# Fitting a nanobody to a PIN family toxin

The surface this nanobody covers combines a cluster of acidic side chains, a lysine-rich helix and a small hydrophobic patch. It belongs to the putative PIN family toxin of a bacterial toxin-antitoxin system.

Target sequence: MKIFFDTNVVVSAIITRGFSFDVIKDSIYKHEVFYTAYLLKEVQKVLSTKFPVSDKTIKNAVSLLKKYFIEGKTSPTIDKICRDPDDNQILADAVANEIEILITADKDLLVFKKYKGITIILPKDYWKL

Starting nanobody: QVQLVESGGGLVQPGGSLRLSCVASGFTVSDYNMNWFRQAPGKEREFVAGVNVVTGKLYYADSVKGRFTVSRDDAKNTVYLQMNSLKPEDTGVYYCKRKDLLTATKLWGQGTQVTVSS

Backbone model:
Amino acid sequence: MKIFFDTNVVVSAIITRGFSFDVIKDSIYKHEVFYTAYLLKEVQKVLSTKFPVSDKTIKNAVSLLKKYFIEGKTSPTIDKICRDPDDNQILADAVANEIEILITADKDLLVFKKYKGITIILPKDYWKL
Amino acid sequence: QVQLVESGGGLVQPGGSLRLSCVASGFTVSDYNMNWFRQAPGKEREFVAGVNVVTGKLYYADSVKGRFTVSRDDAKNTVYLQMNSLKPEDTGVYYCKRKDLLTATKLWGQGTQVTVSS
Repeated sequence: MKIFFDTNVVVSAIITRGFSFDVIKDSIYKHEVFYTAYLLKEVQKVLSTKFPVSDKTIKNAVSLLKKYFIEGKTSPTIDKICRDPDDNQILADAVANEIEILITADKDLLVFKKYKGITIILPKDYWKL
Repeated sequence: QVQLVESGGGLVQPGGSLRLSCVASGFTVSDYNMNWFRQAPGKEREFVAGVNVVTGKLYYADSVKGRFTVSRDDAKNTVYLQMNSLKPEDTGVYYCKRKDLLTATKLWGQGTQVTVSS
């Protein structure tokens, strides 16, 4: 299946190496996991501003994502259907790459449940796929 | 400790202008997505304008595009909404909002009333 992880899940996997890391690790083996330029920029912004990690650690994390994830395209068009534009680019990227499963902890995204053929689930629900 | 305070609302005639300010405390505005929303009586809160912290791009609702301008003053830790050519349908309470990209939590200000009336 084509899978896309939201920024909060990717960052959690990098920092804690716990539950979200196990989900991502299994998903790379069993599915097609995508990244976009926008997702990478968001991950880097959060890592550099919220955590005491070095630039080298951030660059290594980005390198690993690029190695194991499939490069998708950042959508030039943002859907206006999200009430909060903060969520529009992630959904737009997911649509543009024909993503089947979006995995996120963001309650504003989860309220859609499905969006343009994309099923939106929590990390814990990955194991039900 | 962490808060947003809006100001600059008031009563204005159609065609007039107002500038709203959103002053942030306890965090740096340039580290977050900062958005303006409004709520008219009996309606849901709606997006007005904002800035994406990752891309630096400015976003506007279709209803305000060309009339409203969002800007930021990092030295004052403040976000502005310049509102020109105001219409009665712009009447409402205007809110400043921050979204934390890591936690997905939202911080809202108390709001400032804008009334556009003859």

All structures and changes in binding here are computed, not measured. Each round makes replacements in the parent, the best binder so far. Numbering runs sequentially along each chain, without an antibody scheme.

## CDR1, CDR2 and the lysine-rich helix

Q: Is Val53→Arg a gain-of-affinity replacement?

A: No, predicted affinity falls sharply. Val53 in CDR2 only grazes target Lys45, and with arginine the binder has no reliable placement. A long, positive side chain probably suffers both crowding and repulsion beside that lysine.

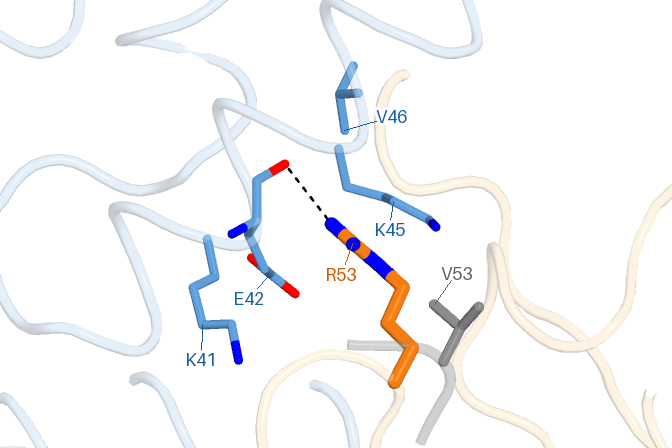
Val53→Arg, with the old side chain gray, the new one orange, and target Lys41, Glu42, Lys45 and Val46 blue. Throughout, dashed lines are the polar contacts of just the one model drawn; the text goes by what most predictions agree on, which may be fewer bonds.

Q: Does Tyr32→Ser + Val53→Ala affect how the nanobody binds?

A: It seems to: predicted binding improves, and both replacements enter the parent. Tyr32 in CDR1 rests against target Lys50 and hydrogen bonds to it, whereas serine makes no lasting contact. Ala53, like valine, just brushes target Lys45.

Elsewhere, binder Leu101 gains contact with target Lys45, and binder Arg98 comes near the similarly charged target Lys50. Smaller side chains may let the loops settle differently, but the contacts do not clearly explain the gain, and neither replacement can be credited alone.

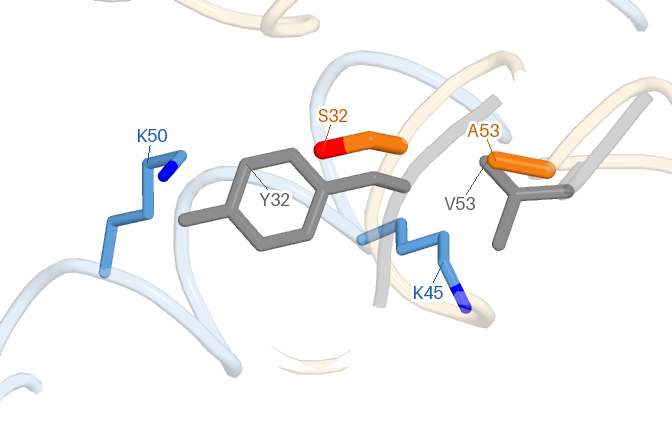
Tyr32→Ser + Val53→Ala beside target Lys45 and Lys50.

Q: Tighter or looser binding after Asp31→Ile?

A: Much looser, by prediction. Asp31 in CDR1 forms a salt bridge with target Lys45 and touches target Thr49. The isoleucine variant finds no dependable pose, suggesting that a branched hydrocarbon suits this polar spot poorly.

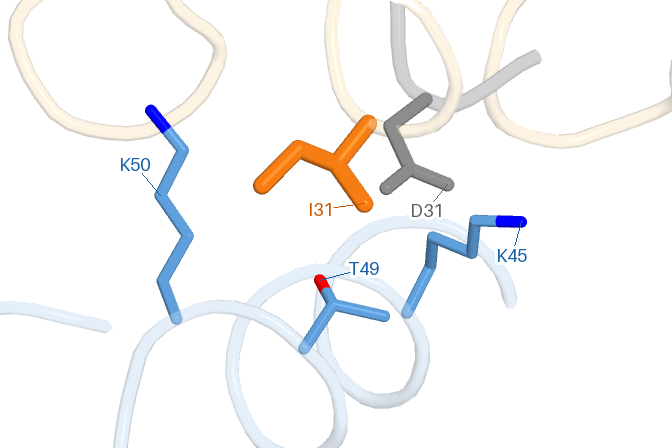
Asp31→Ile beside target Lys45, Thr49 and Lys50.

## CDR3 along the same helix

Q: Does Asp100→Ser weaken the interaction?

A: Yes, the modelled interaction weakens greatly. Binder Asp100 makes a salt bridge with target Lys50, while serine holds no steady contact. The missing negative charge is the likely cause.

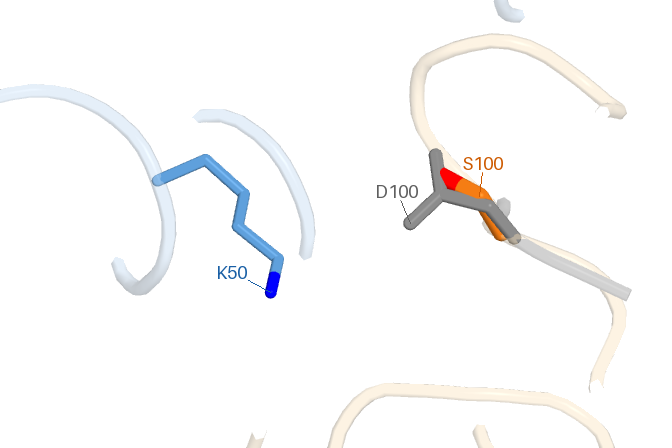
Asp100→Ser beside target Lys50.

Q: Were the binder to carry Leu101→Ile + Ala104→Gly, how would it fare?

A: Likely far worse than the parent. Binder Leu101 lies against target Lys45 and Val46, and binder Ala104 against target Asp106. The variant cannot be placed with confidence. Isoleucine branches closer to the backbone and glycine adds flexibility, so either could unsettle CDR3.

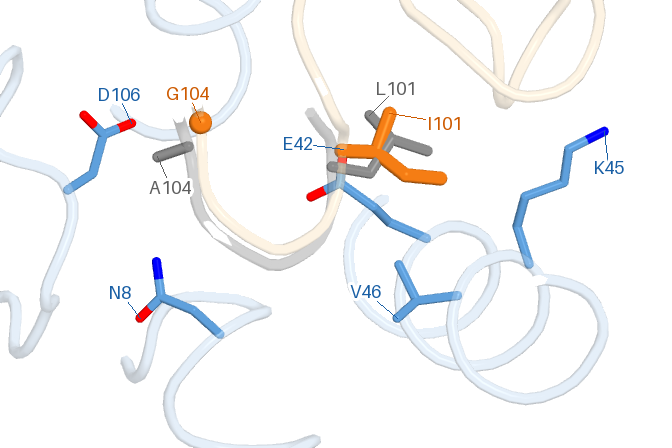
Leu101→Ile + Ala104→Gly among target Asn8, Glu42, Lys45, Val46 and Asp106.

Q: Does Leu101→His bring a gain in affinity?

A: No, it brings a large predicted loss. Leucine's packing against target Lys45 and Val46 gives way to an uncertain pose. A flat, polar ring is probably a poor match for valine and the hydrocarbon stem of lysine.

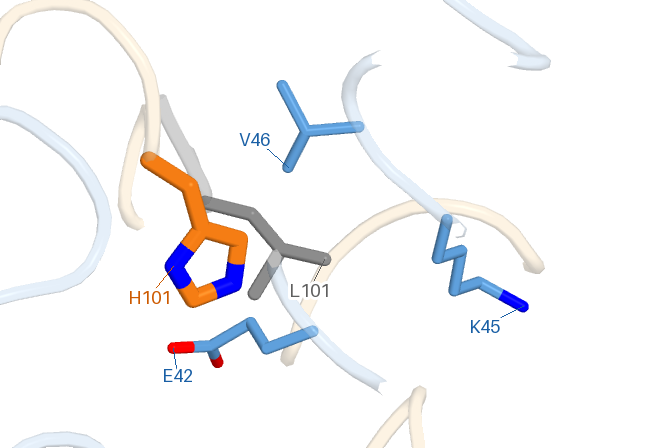
Leu101→His beside target Glu42, Lys45 and Val46.

## The CDR2 flank

Q: Does Tyr59→Thr make a difference to binding?

A: It doesn't appear to in the prediction, so the parent keeps tyrosine. Binder Tyr59 leans on target Ile78, while threonine touches target Pro85. One modest packing contact may simply substitute for another.

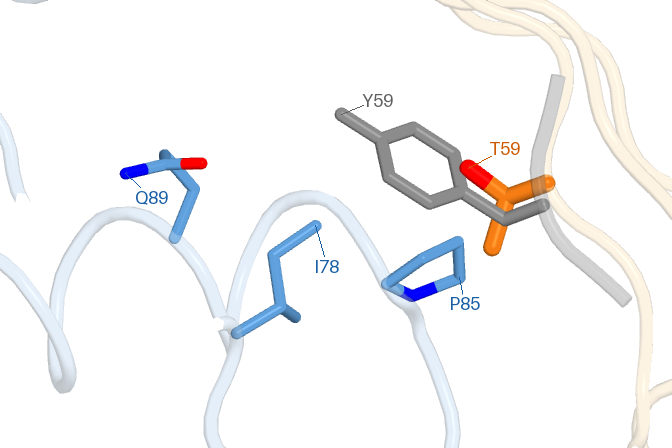
Tyr59→Thr near target Ile78, Pro85 and Gln89.

Q: Is binding tighter or looser with Val54→Ile?

A: Looser, as computed. Binder Val54 nestles against target Tyr38, Lys41 and Glu42. Isoleucine keeps the last two but trades Tyr38 for target Lys45. The extra carbon may push it out of a snug seat beside the aromatic ring.

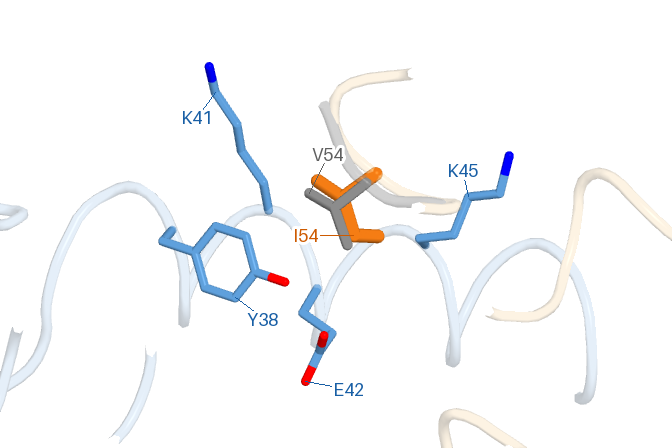
Val54→Ile among target Tyr38, Lys41, Glu42 and Lys45.

## The acidic cluster, the hydrophobic patch and their border

Q: Does Lys99→Phe weaken the binder's hold on the target?

A: Yes, it is predicted to weaken it severely. Lys99 in CDR3 lies against target Asp86 and forms salt bridges with target Asp87 and Asp106. With phenylalanine, no convincing pose emerges, presumably because an uncharged ring cannot compensate these carboxylates.

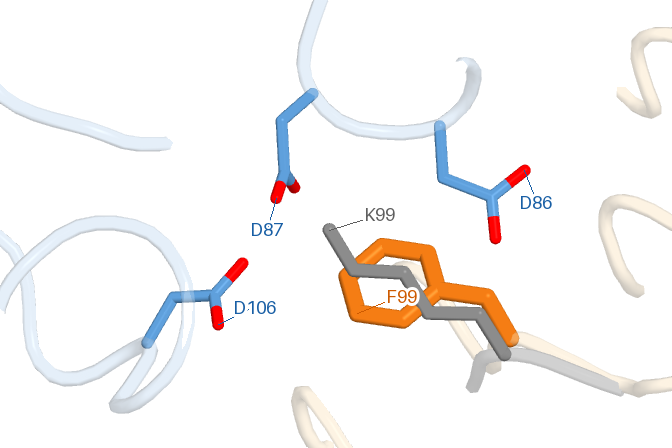
Lys99→Phe, laid onto the parent's pose, near target Asp86, Asp87 and Asp106.

Q: How would a binder carrying Leu102→Tyr fare against the parent?

A: Likely better, and it becomes the new parent. Leu102 in CDR3 contacts target Val11, Val46, Lys50 and Phe51. Tyrosine gives up Lys50, keeps the three hydrophobic partners and reaches target Asn8 and Ser12. A ring tipped with a hydroxyl seems to suit a greasy patch with a polar rim.

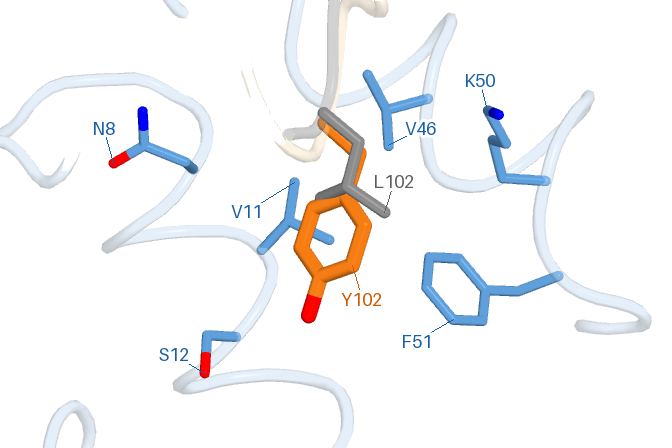
Leu102→Tyr among target Asn8, Val11, Ser12, Val46, Lys50 and Phe51.

Q: Is Asp100→Glu a gain-of-affinity replacement?

A: No, predicted affinity is about the same, and aspartate stays. Glutamate preserves the salt bridge from CDR3 to target Lys50 and adds some packing against it. Together with the serine result, this suggests that charge matters more here than length.

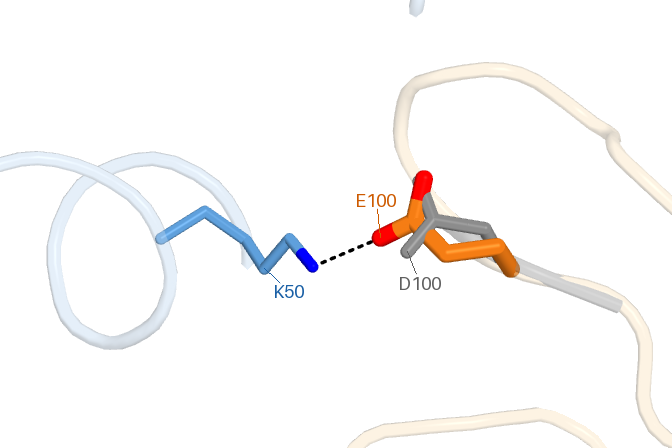
Asp100→Glu beside target Lys50.

Q: Does Ser30→Thr affect how the nanobody binds?

A: Apparently not: computed binding is essentially level, and serine remains. Either residue at this CDR1 position hydrogen bonds to target Lys45 through the backbone, which probably makes the added methyl group unimportant.

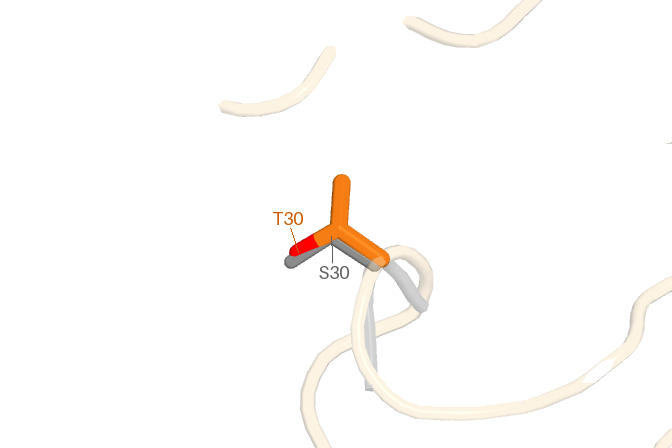
Ser30→Thr, with no target residue close enough to be drawn.

Q: Tighter or looser after Leu101→Ile + Tyr102→Phe?

A: Looser, the prediction says. In CDR3, isoleucine keeps target Lys45 and Val46 but loses target Glu42, which Leu101 touches in this parent. Phenylalanine, lacking the hydroxyl, loses target Ser12 and retains tyrosine's other partners. Either change could be responsible, and this round cannot separate them.

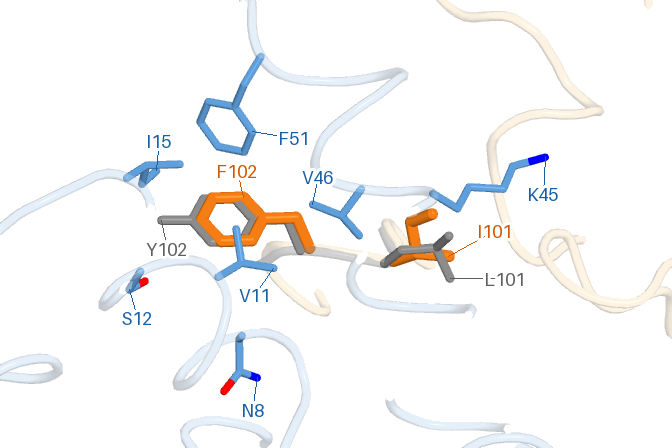
Leu101→Ile + Tyr102→Phe among target Asn8, Val11, Ser12, Lys45, Val46 and Phe51.

Q: Does Ala104→Arg weaken the interaction?

A: No, the modelled interaction tightens, and arginine is carried forward. Ala104 in CDR3 merely rests on target Asp106. Arginine keeps that contact and forms salt bridges with target Asp6, Glu42 and Asp106, while binder Lys99 gains one with target Asp108. Arginine's reach and broad, positive tip probably let it engage carboxylates that alanine leaves unused.

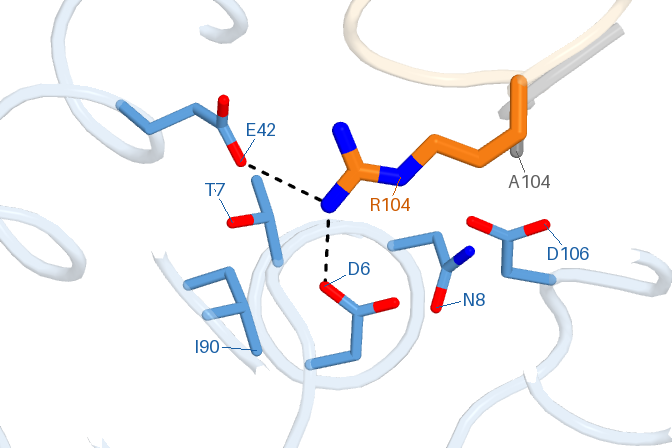
Ala104→Arg among target Asp6, Asn8, Glu42 and Asp106.

Q: Were the binder to carry Ser32→Asp, how would it compare with the parent?

A: Likely better, and the replacement is kept. Ser32 in CDR1 has no stable partner, whereas aspartate forms a salt bridge with target Lys50. Binder Arg98 also no longer sits close to that lysine. These changes apparently outweigh the loss of the bridge between binder Asp31 and target Lys45.

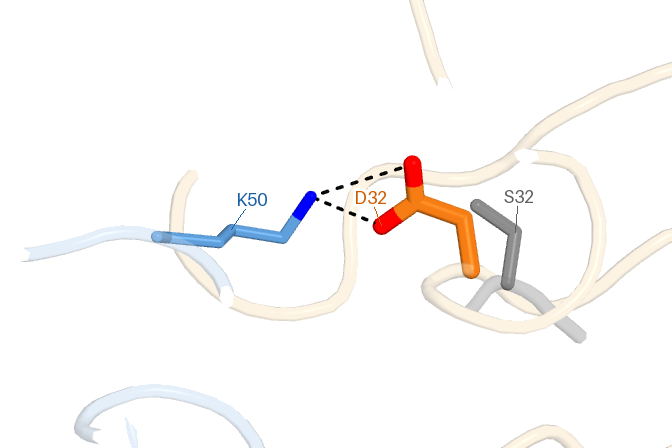
Ser32→Asp beside target Lys50.

## The whole interface

The best design carries Tyr32→Asp + Val53→Ala + Leu102→Tyr + Ala104→Arg. It is predicted to bind far better than the starting nanobody, with a confidently modelled interface.

Final sequence: QVQLVESGGGLVQPGGSLRLSCVASGFTVSDDNMNWFRQAPGKEREFVAGVNAVTGKLYYADSVKGRFTVSRDDAKNTVYLQMNSLKPEDTGVYYCKRKDLYTRTKLWGQGTQVTVSS

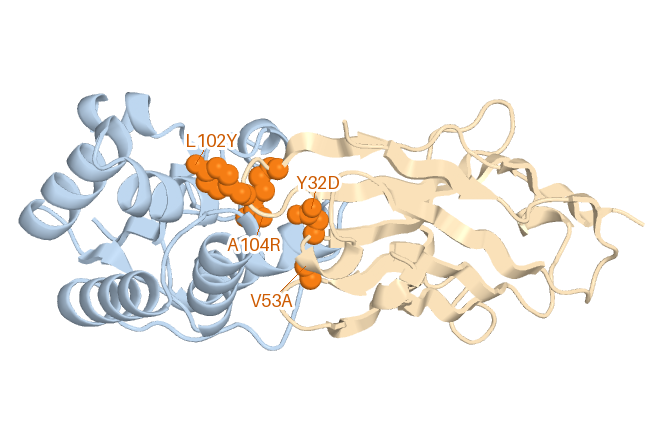
The final complex, with the target pale blue, the binder pale orange and side chains that differ from the start as orange spheres.

For this target, the predictions favor a binder whose charges match each region. Positive Lys99 and Arg104 face the acidic cluster, while Asp32 and either acidic residue at position 100 pair with target Lys50. Nearby, binder Asp31 is worth keeping.

For packing, they favor Val54, Leu101 and Tyr102 on the binder, and a small residue at 53, although alanine there is only tested in a pair. Binder positions 30 and 59 accept threonine without benefit. The changes to avoid are arginine at 53, extra bulk at 54, histidine at 101, and uncharged replacements like those tried at 31, 99 and 100.